# Mutating a minibinder against an ArsR-type helix-turn-helix protein

The target is an HTH arsR-type domain-containing protein from Hyphomicrobiales.

Target sequence: MQKGPLCRHADDAAAFLTAFANSKRIQIMCELLSGELAVGTIAVKVGLSQSALSQHLARLRSLGLVRTRRDKQTIYYSCNSENVRTLFATLDLMFVNPPAKVPLALAHST

Starting binder, 73 residues: SIKEEIKNEFFAEAAEMLANQIKDGEPVSVKATMETVRDFHLSKYDEKYDDYIEKVYKEALPYYEKVIKEILQ

All structures and outcomes here are computed by a predictive model, and none is measured in an experiment.

In the starting design, binder helix 1 meets target S54 and Q55 through M17, N20 hydrogen-bonds to Q55, and E26 in the following loop pairs with target R59. Helix 2 lays A32, T36 and F40 along the target helix running from Q50 to S62, while E35 and D39 form salt bridges with target R61. Further on, binder L42, Y45 and D50 reach the strand and loop bearing target R70 and Q73.

Each mutant is made from, and compared with, the reference: the best design so far, beginning with this one. All mutations are in the binder.

## 1. Q21R

Q21, in helix 1, only grazes target Q55. With arginine here, the design is far less likely to bind, by the model. No reliable bound arrangement emerges, so there are no contacts to read. Repulsion from nearby target R59 is a plausible cause. The start remains the reference.

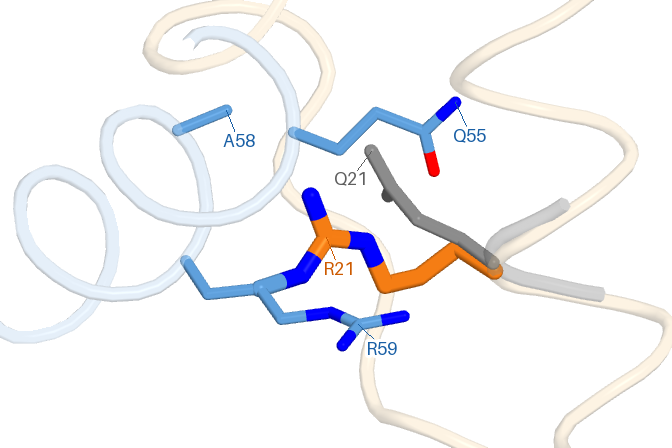
Q21R near target Q55, A58 and R59, with the old side chain in gray, the new one in orange and target residues in blue. Only one of the repeated predictions is pictured each time, with dashes for its possible hydrogen bonds; some don't hold up in repeat predictions, and the text doesn't count them.

## 2. L42W

L42, late in helix 2, rests against target R70, and its backbone hydrogen-bonds to Q73. The mutant is predicted to bind more tightly and becomes the reference. W42 loses that backbone bond but touches both target R70 and I75. The broad indole ring probably covers more of this surface than leucine can.

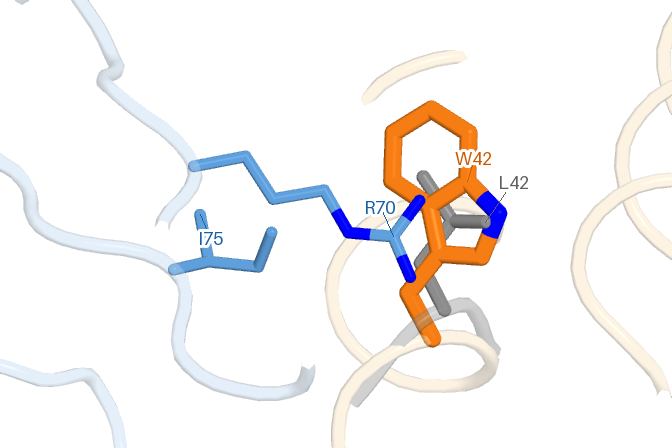
L42W with target R70 and I75.

## 3. A32I

A32, in helix 2, sits against target R61 and S62. Predicted binding is much weaker, and alanine stays. I32 adds contact with target A58, but binder M17 loses its backbone bond to Q55 and E35 no longer lies against R61. The branched side chain likely wedges apart closely fitted helices.

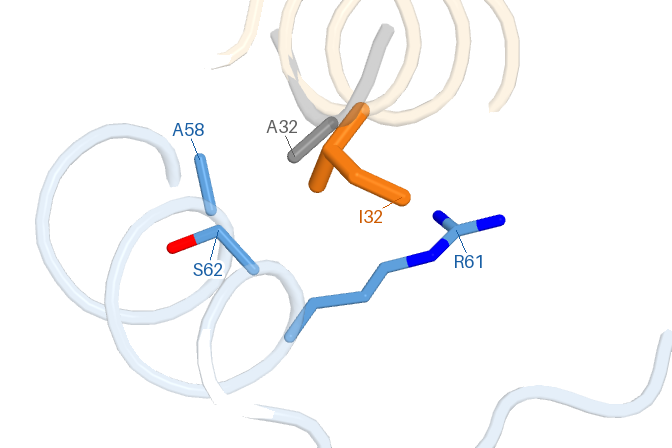
A32I beside target A58, R61 and S62.

## 4. M17S and F40N

M17, in helix 1, touches target S54 and Q55, while F40, in helix 2, covers target V39, Q50, L53, S54 and L57. By the model, this double mutant is less likely to bind, so it is dropped.

S17 hydrogen-bonds to the Q55 backbone and N40 to S54, and binder E13 and E16 gain bonds to target S54 and S51. Meanwhile, binder N20, T36 and W42 lose their respective links to Q55, A58 and I75. The new polar contacts apparently do not repay the losses, though neither mutation can be blamed alone.

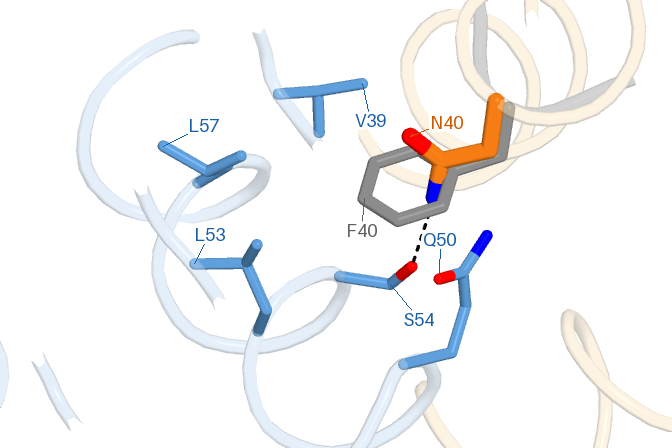
F40N among target V39, Q50, L53, S54 and L57.

## 5. S29D

S29, in the loop before helix 2, just brushes target S62. Predicted binding is essentially unchanged, and the reference stands. D29 both touches S62 and hydrogen-bonds to it. That bond may be worth little more than the bonds to water it replaces.

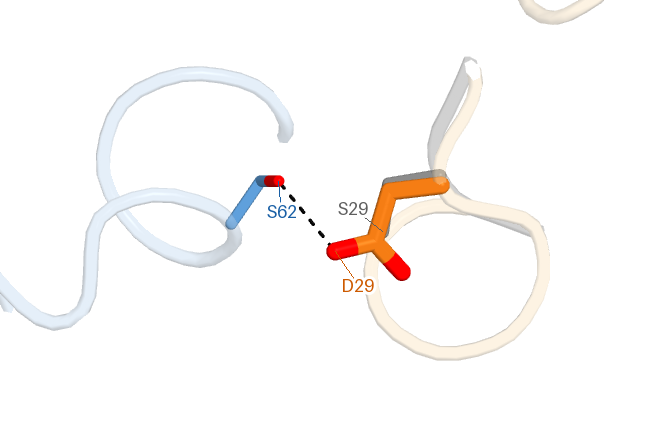
S29D next to target S62.

## 6. E16Q and F40D

E16, in helix 1, has no lasting target contact, and F40 lies on the target patch around V39, S54 and L57. The model finds this mutant more likely to bind, and both mutations join L42W in the reference.

Q16 remains unengaged, while D40 exchanges the aromatic packing for a hydrogen bond to S54. Binder D39 loses its bond to target Y77, and W42 leaves I75. These contacts do not explain the gain. Moving a negative charge closer to an arginine-rich face may help, but the two mutations are not tested separately.

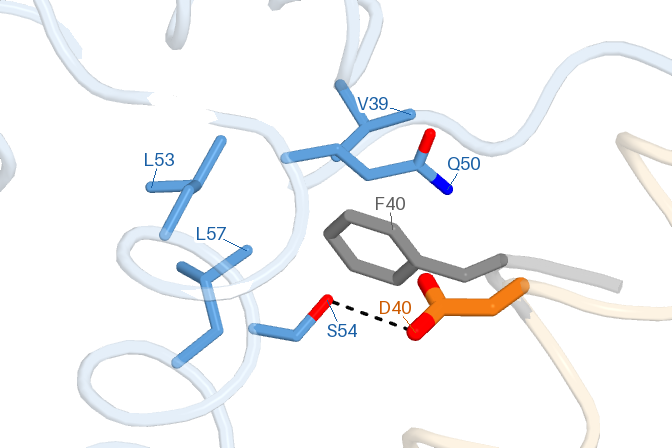
F40D among target V39, Q50, L53, S54 and L57.

## 7. D39W

D39, in helix 2, forms a salt bridge with target R61 and touches I75. Binding becomes far less likely, by the model, and aspartate is retained. The mutant cannot be placed on the target with confidence. Tryptophan removes the charge and is probably too large for this central position.

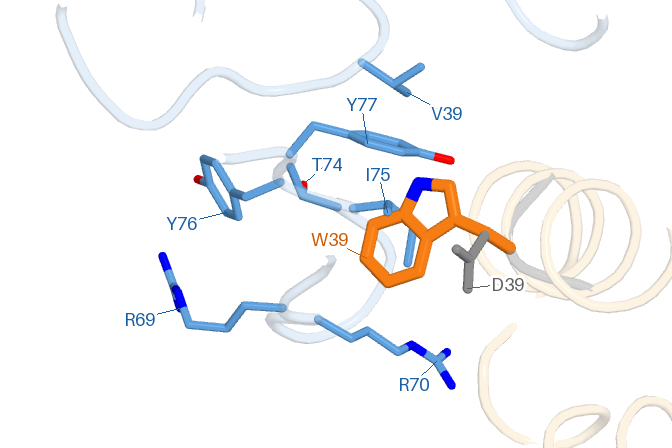
D39W laid onto the reference's pose, near target V39, R70, I75 and Y77.

## 8. W42F

In the current reference, W42 leans on target R70. The mutant is predicted to bind about as tightly, and W42 stays. F42 only skims target Q73, and binder S43 loses its bond to the Q73 backbone. Binder D39 gains packing and a hydrogen bond with target T68, while binder R38 approaches the like-charged R61. These shifts may roughly cancel.

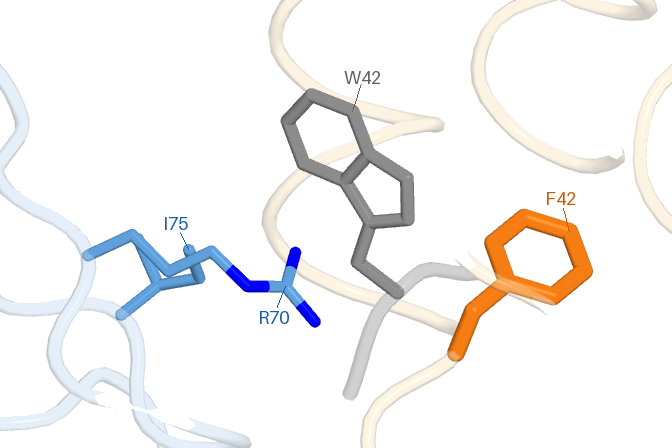
W42F with target R70 and I75.

## 9. N20E

N20, in helix 1, lies against target Q55 and hydrogen-bonds to it. The glutamate mutant is predicted to bind more weakly and is set aside. E20 keeps a hydrogen bond but loses the packing, which suggests that the shorter, neutral amide fits Q55 more snugly.

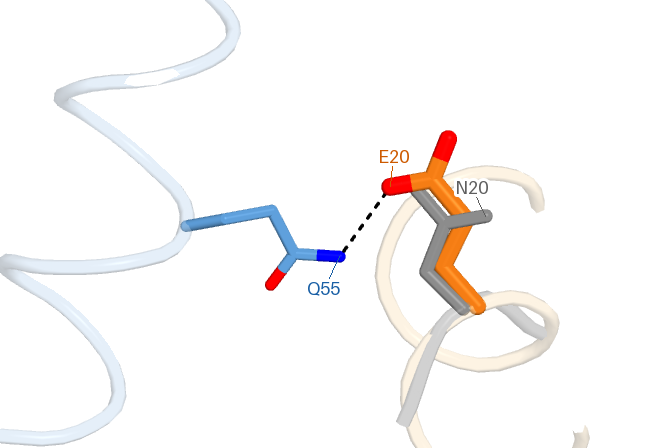
N20E beside target Q55.

## 10. A32R and D46Y

A32 abuts target R61 and S62, and D46, in the loop after helix 2, has only glancing contact with Q73. The pair makes binding much less likely, by the model, and neither is kept. No trustworthy complex is predicted. Crowding and repulsion between R32 and target R61 would fit the A32I result, although D46Y may contribute.

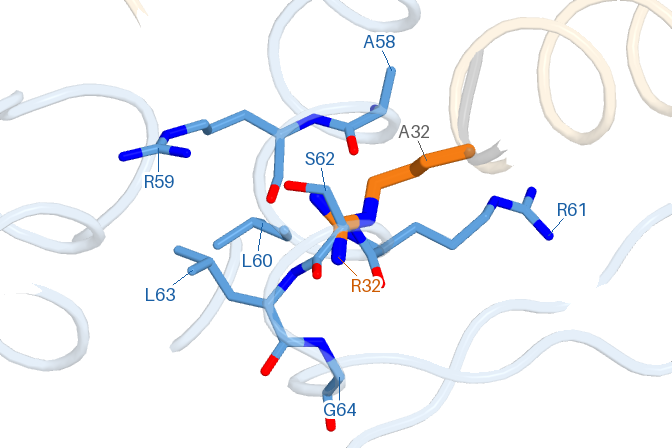
A32R laid onto the reference's pose, along target A58 through G64.

## 11. S29D and S43T

S29 lightly touches target S62, and S43, in helix 2, hydrogen-bonds to the Q73 backbone. The model sees no real change in the likelihood of binding, so the reference holds. D29 again bonds to S62, while T43 gives up its hydrogen bond for packing against target Q73 and I75. This looks like an even trade.

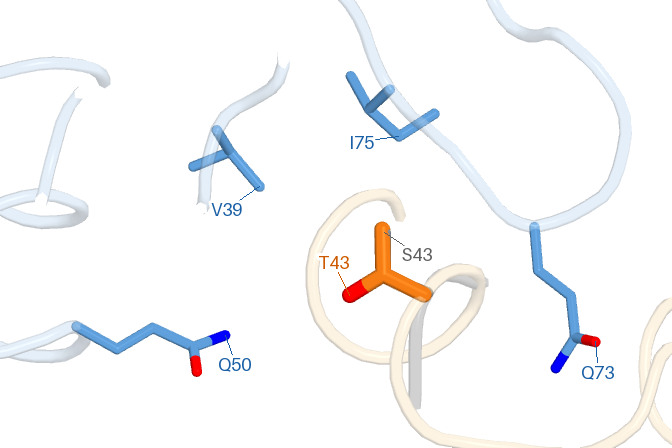
S43T with target V39, Q50, Q73 and I75.

## 12. D39N and D50V

D39 pairs with target R61 and touches I75, and D50, in helix 3, pairs with target R70. This mutant is predicted to bind far more weakly and is discarded.

Both salt bridges disappear. N39 stays on I75 and bonds to target Y77, while V50 hardly reaches R70. Binder T36 also loses its bond to R61, and N20 its packing on Q55. Removing two acids from a basic surface is the likely cause, with each one's share unresolved.

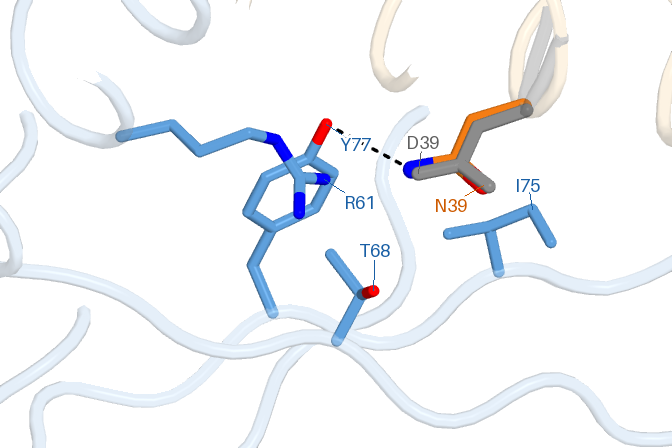
D39N near target R61, T68, I75 and Y77.

## 13. N20H and E35Y

N20 touches and bonds to target Q55, and E35, in helix 2, lies along target R61 in a salt bridge. Much weaker binding is predicted, leaving the reference as it is. H20 and Y35 still touch their partners, but the hydrogen bond and salt bridge are gone. A new bond from binder D39 to target T68 apparently cannot compensate.

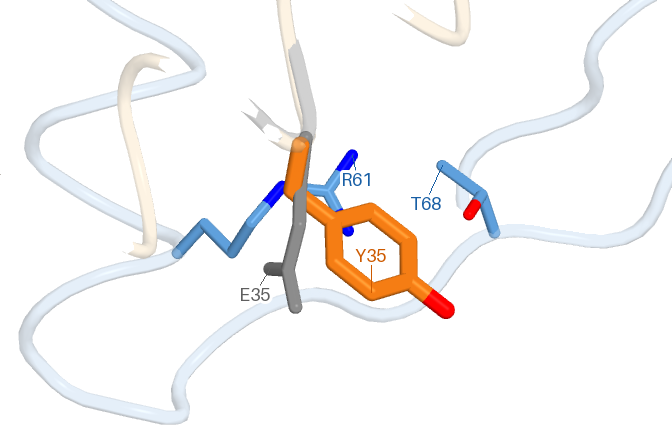
E35Y with target R61 and T68.

## 14. Y45N

Y45, in the loop after helix 2, hydrogen-bonds to target Q73 through its backbone. The mutant is about as likely to bind, by the model, and is not carried forward. N45 makes the same backbone bond, which probably explains why the side chain matters little.

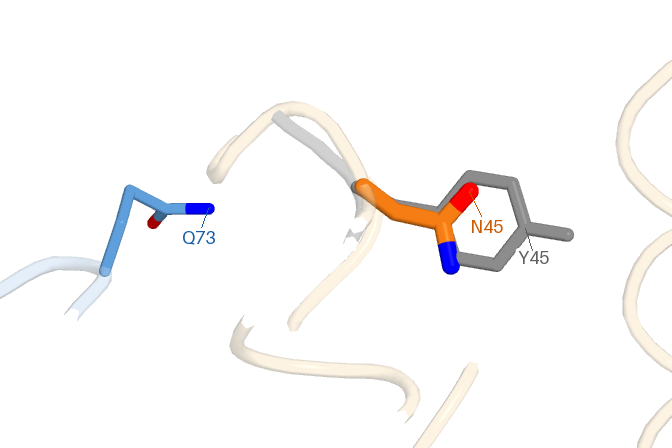
Y45N beside target Q73.

## 15. E35W

E35 offers target R61 both packing and an opposite charge. Tryptophan weakens predicted binding, so glutamate remains. W35 keeps the packing without the salt bridge. As with Y35, an aromatic ring seems a poor substitute for the acid, and here the mutation is tested alone.

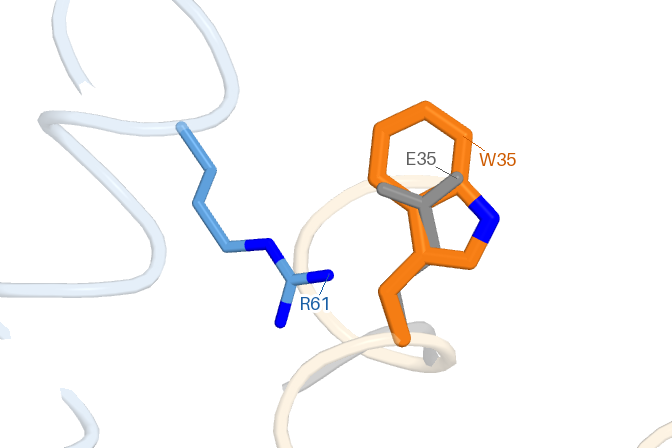
E35W against target R61.

## 16. T33M

T33, in helix 2, makes marginal contact with target A58. By the model, the mutant is less likely to bind, and threonine stays. M33 still scarcely touches A58, but other contacts shift. Binder Q21 and D24 engage target R59 and E26 pairs with target R25, while M17 and N20 lose their hydrogen bonds to Q55. The longer side chain may be displacing helix 1.

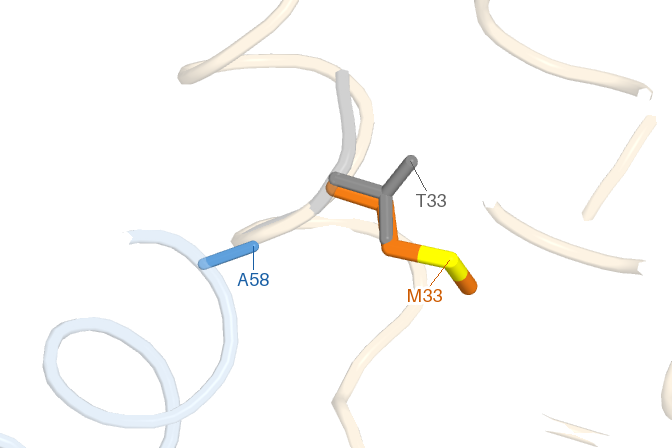
T33M near target A58.

## 17. Q21F and D50S

Q21 is only just in contact with target Q55, and D50 forms a salt bridge with target R70. Tighter binding is predicted, and the mutant becomes the reference.

F21 spreads across target Q55, A58 and R59, and S50 holds R70 by a hydrogen bond. Binder S29, W42 and E47 gain packing on target S62, I75 and K72, respectively. The ring plausibly fills an underused patch while serine preserves a polar link, but neither mutation is isolated.

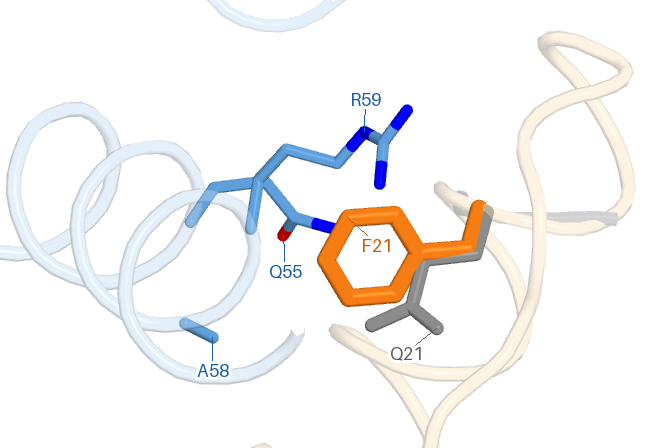
Q21F with target Q55, A58 and R59.

## The final design

The best design overall is mutant 17: SIKEEIKNEFFAEAAQMLANFIKDGEPVSVKATMETVRDDHWSKYDEKYSDYIEKVYKEALPYYEKVIKEILQ

It carries E16Q, Q21F, F40D, L42W and D50S. It is predicted to bind far more tightly than the start, and its interface is modelled with confidence.

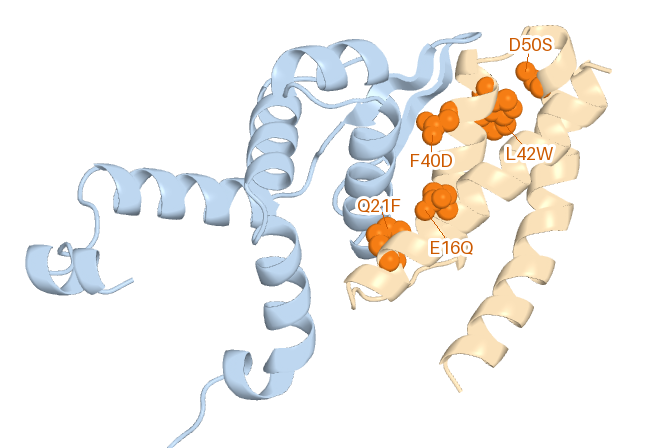
The whole final complex, with the target in pale blue, the binder in pale orange and side chains that differ from the start as orange spheres.

## What this target wants from a binder

The predictions favor a closely fitted helix 2 that surrounds target R61 with acids at 35 and 39, a hydrogen-bonding threonine at 36 and a small residue at 32. On one side, they favor M17 and the neutral amide N20 against target Q55, with E26 facing R59. On the other, they favor an aromatic at 42, near target R70 and I75, where tryptophan and phenylalanine fare about equally.

Phenylalanine at 21, serine at 50 and aspartate at 40 also suit the model, though each is supported only as part of a double mutant. Positions 29, 43 and 45 tolerate the polar substitutions tried, without predicted gain.

The predictions argue against extra bulk at 32 or 33, arginine at 21, glutamate at 20, and replacing either acid that pairs with target R61. New contacts bring no predicted benefit when they cost the binder its hydrogen bonds to Q55 or its salt bridges with R61.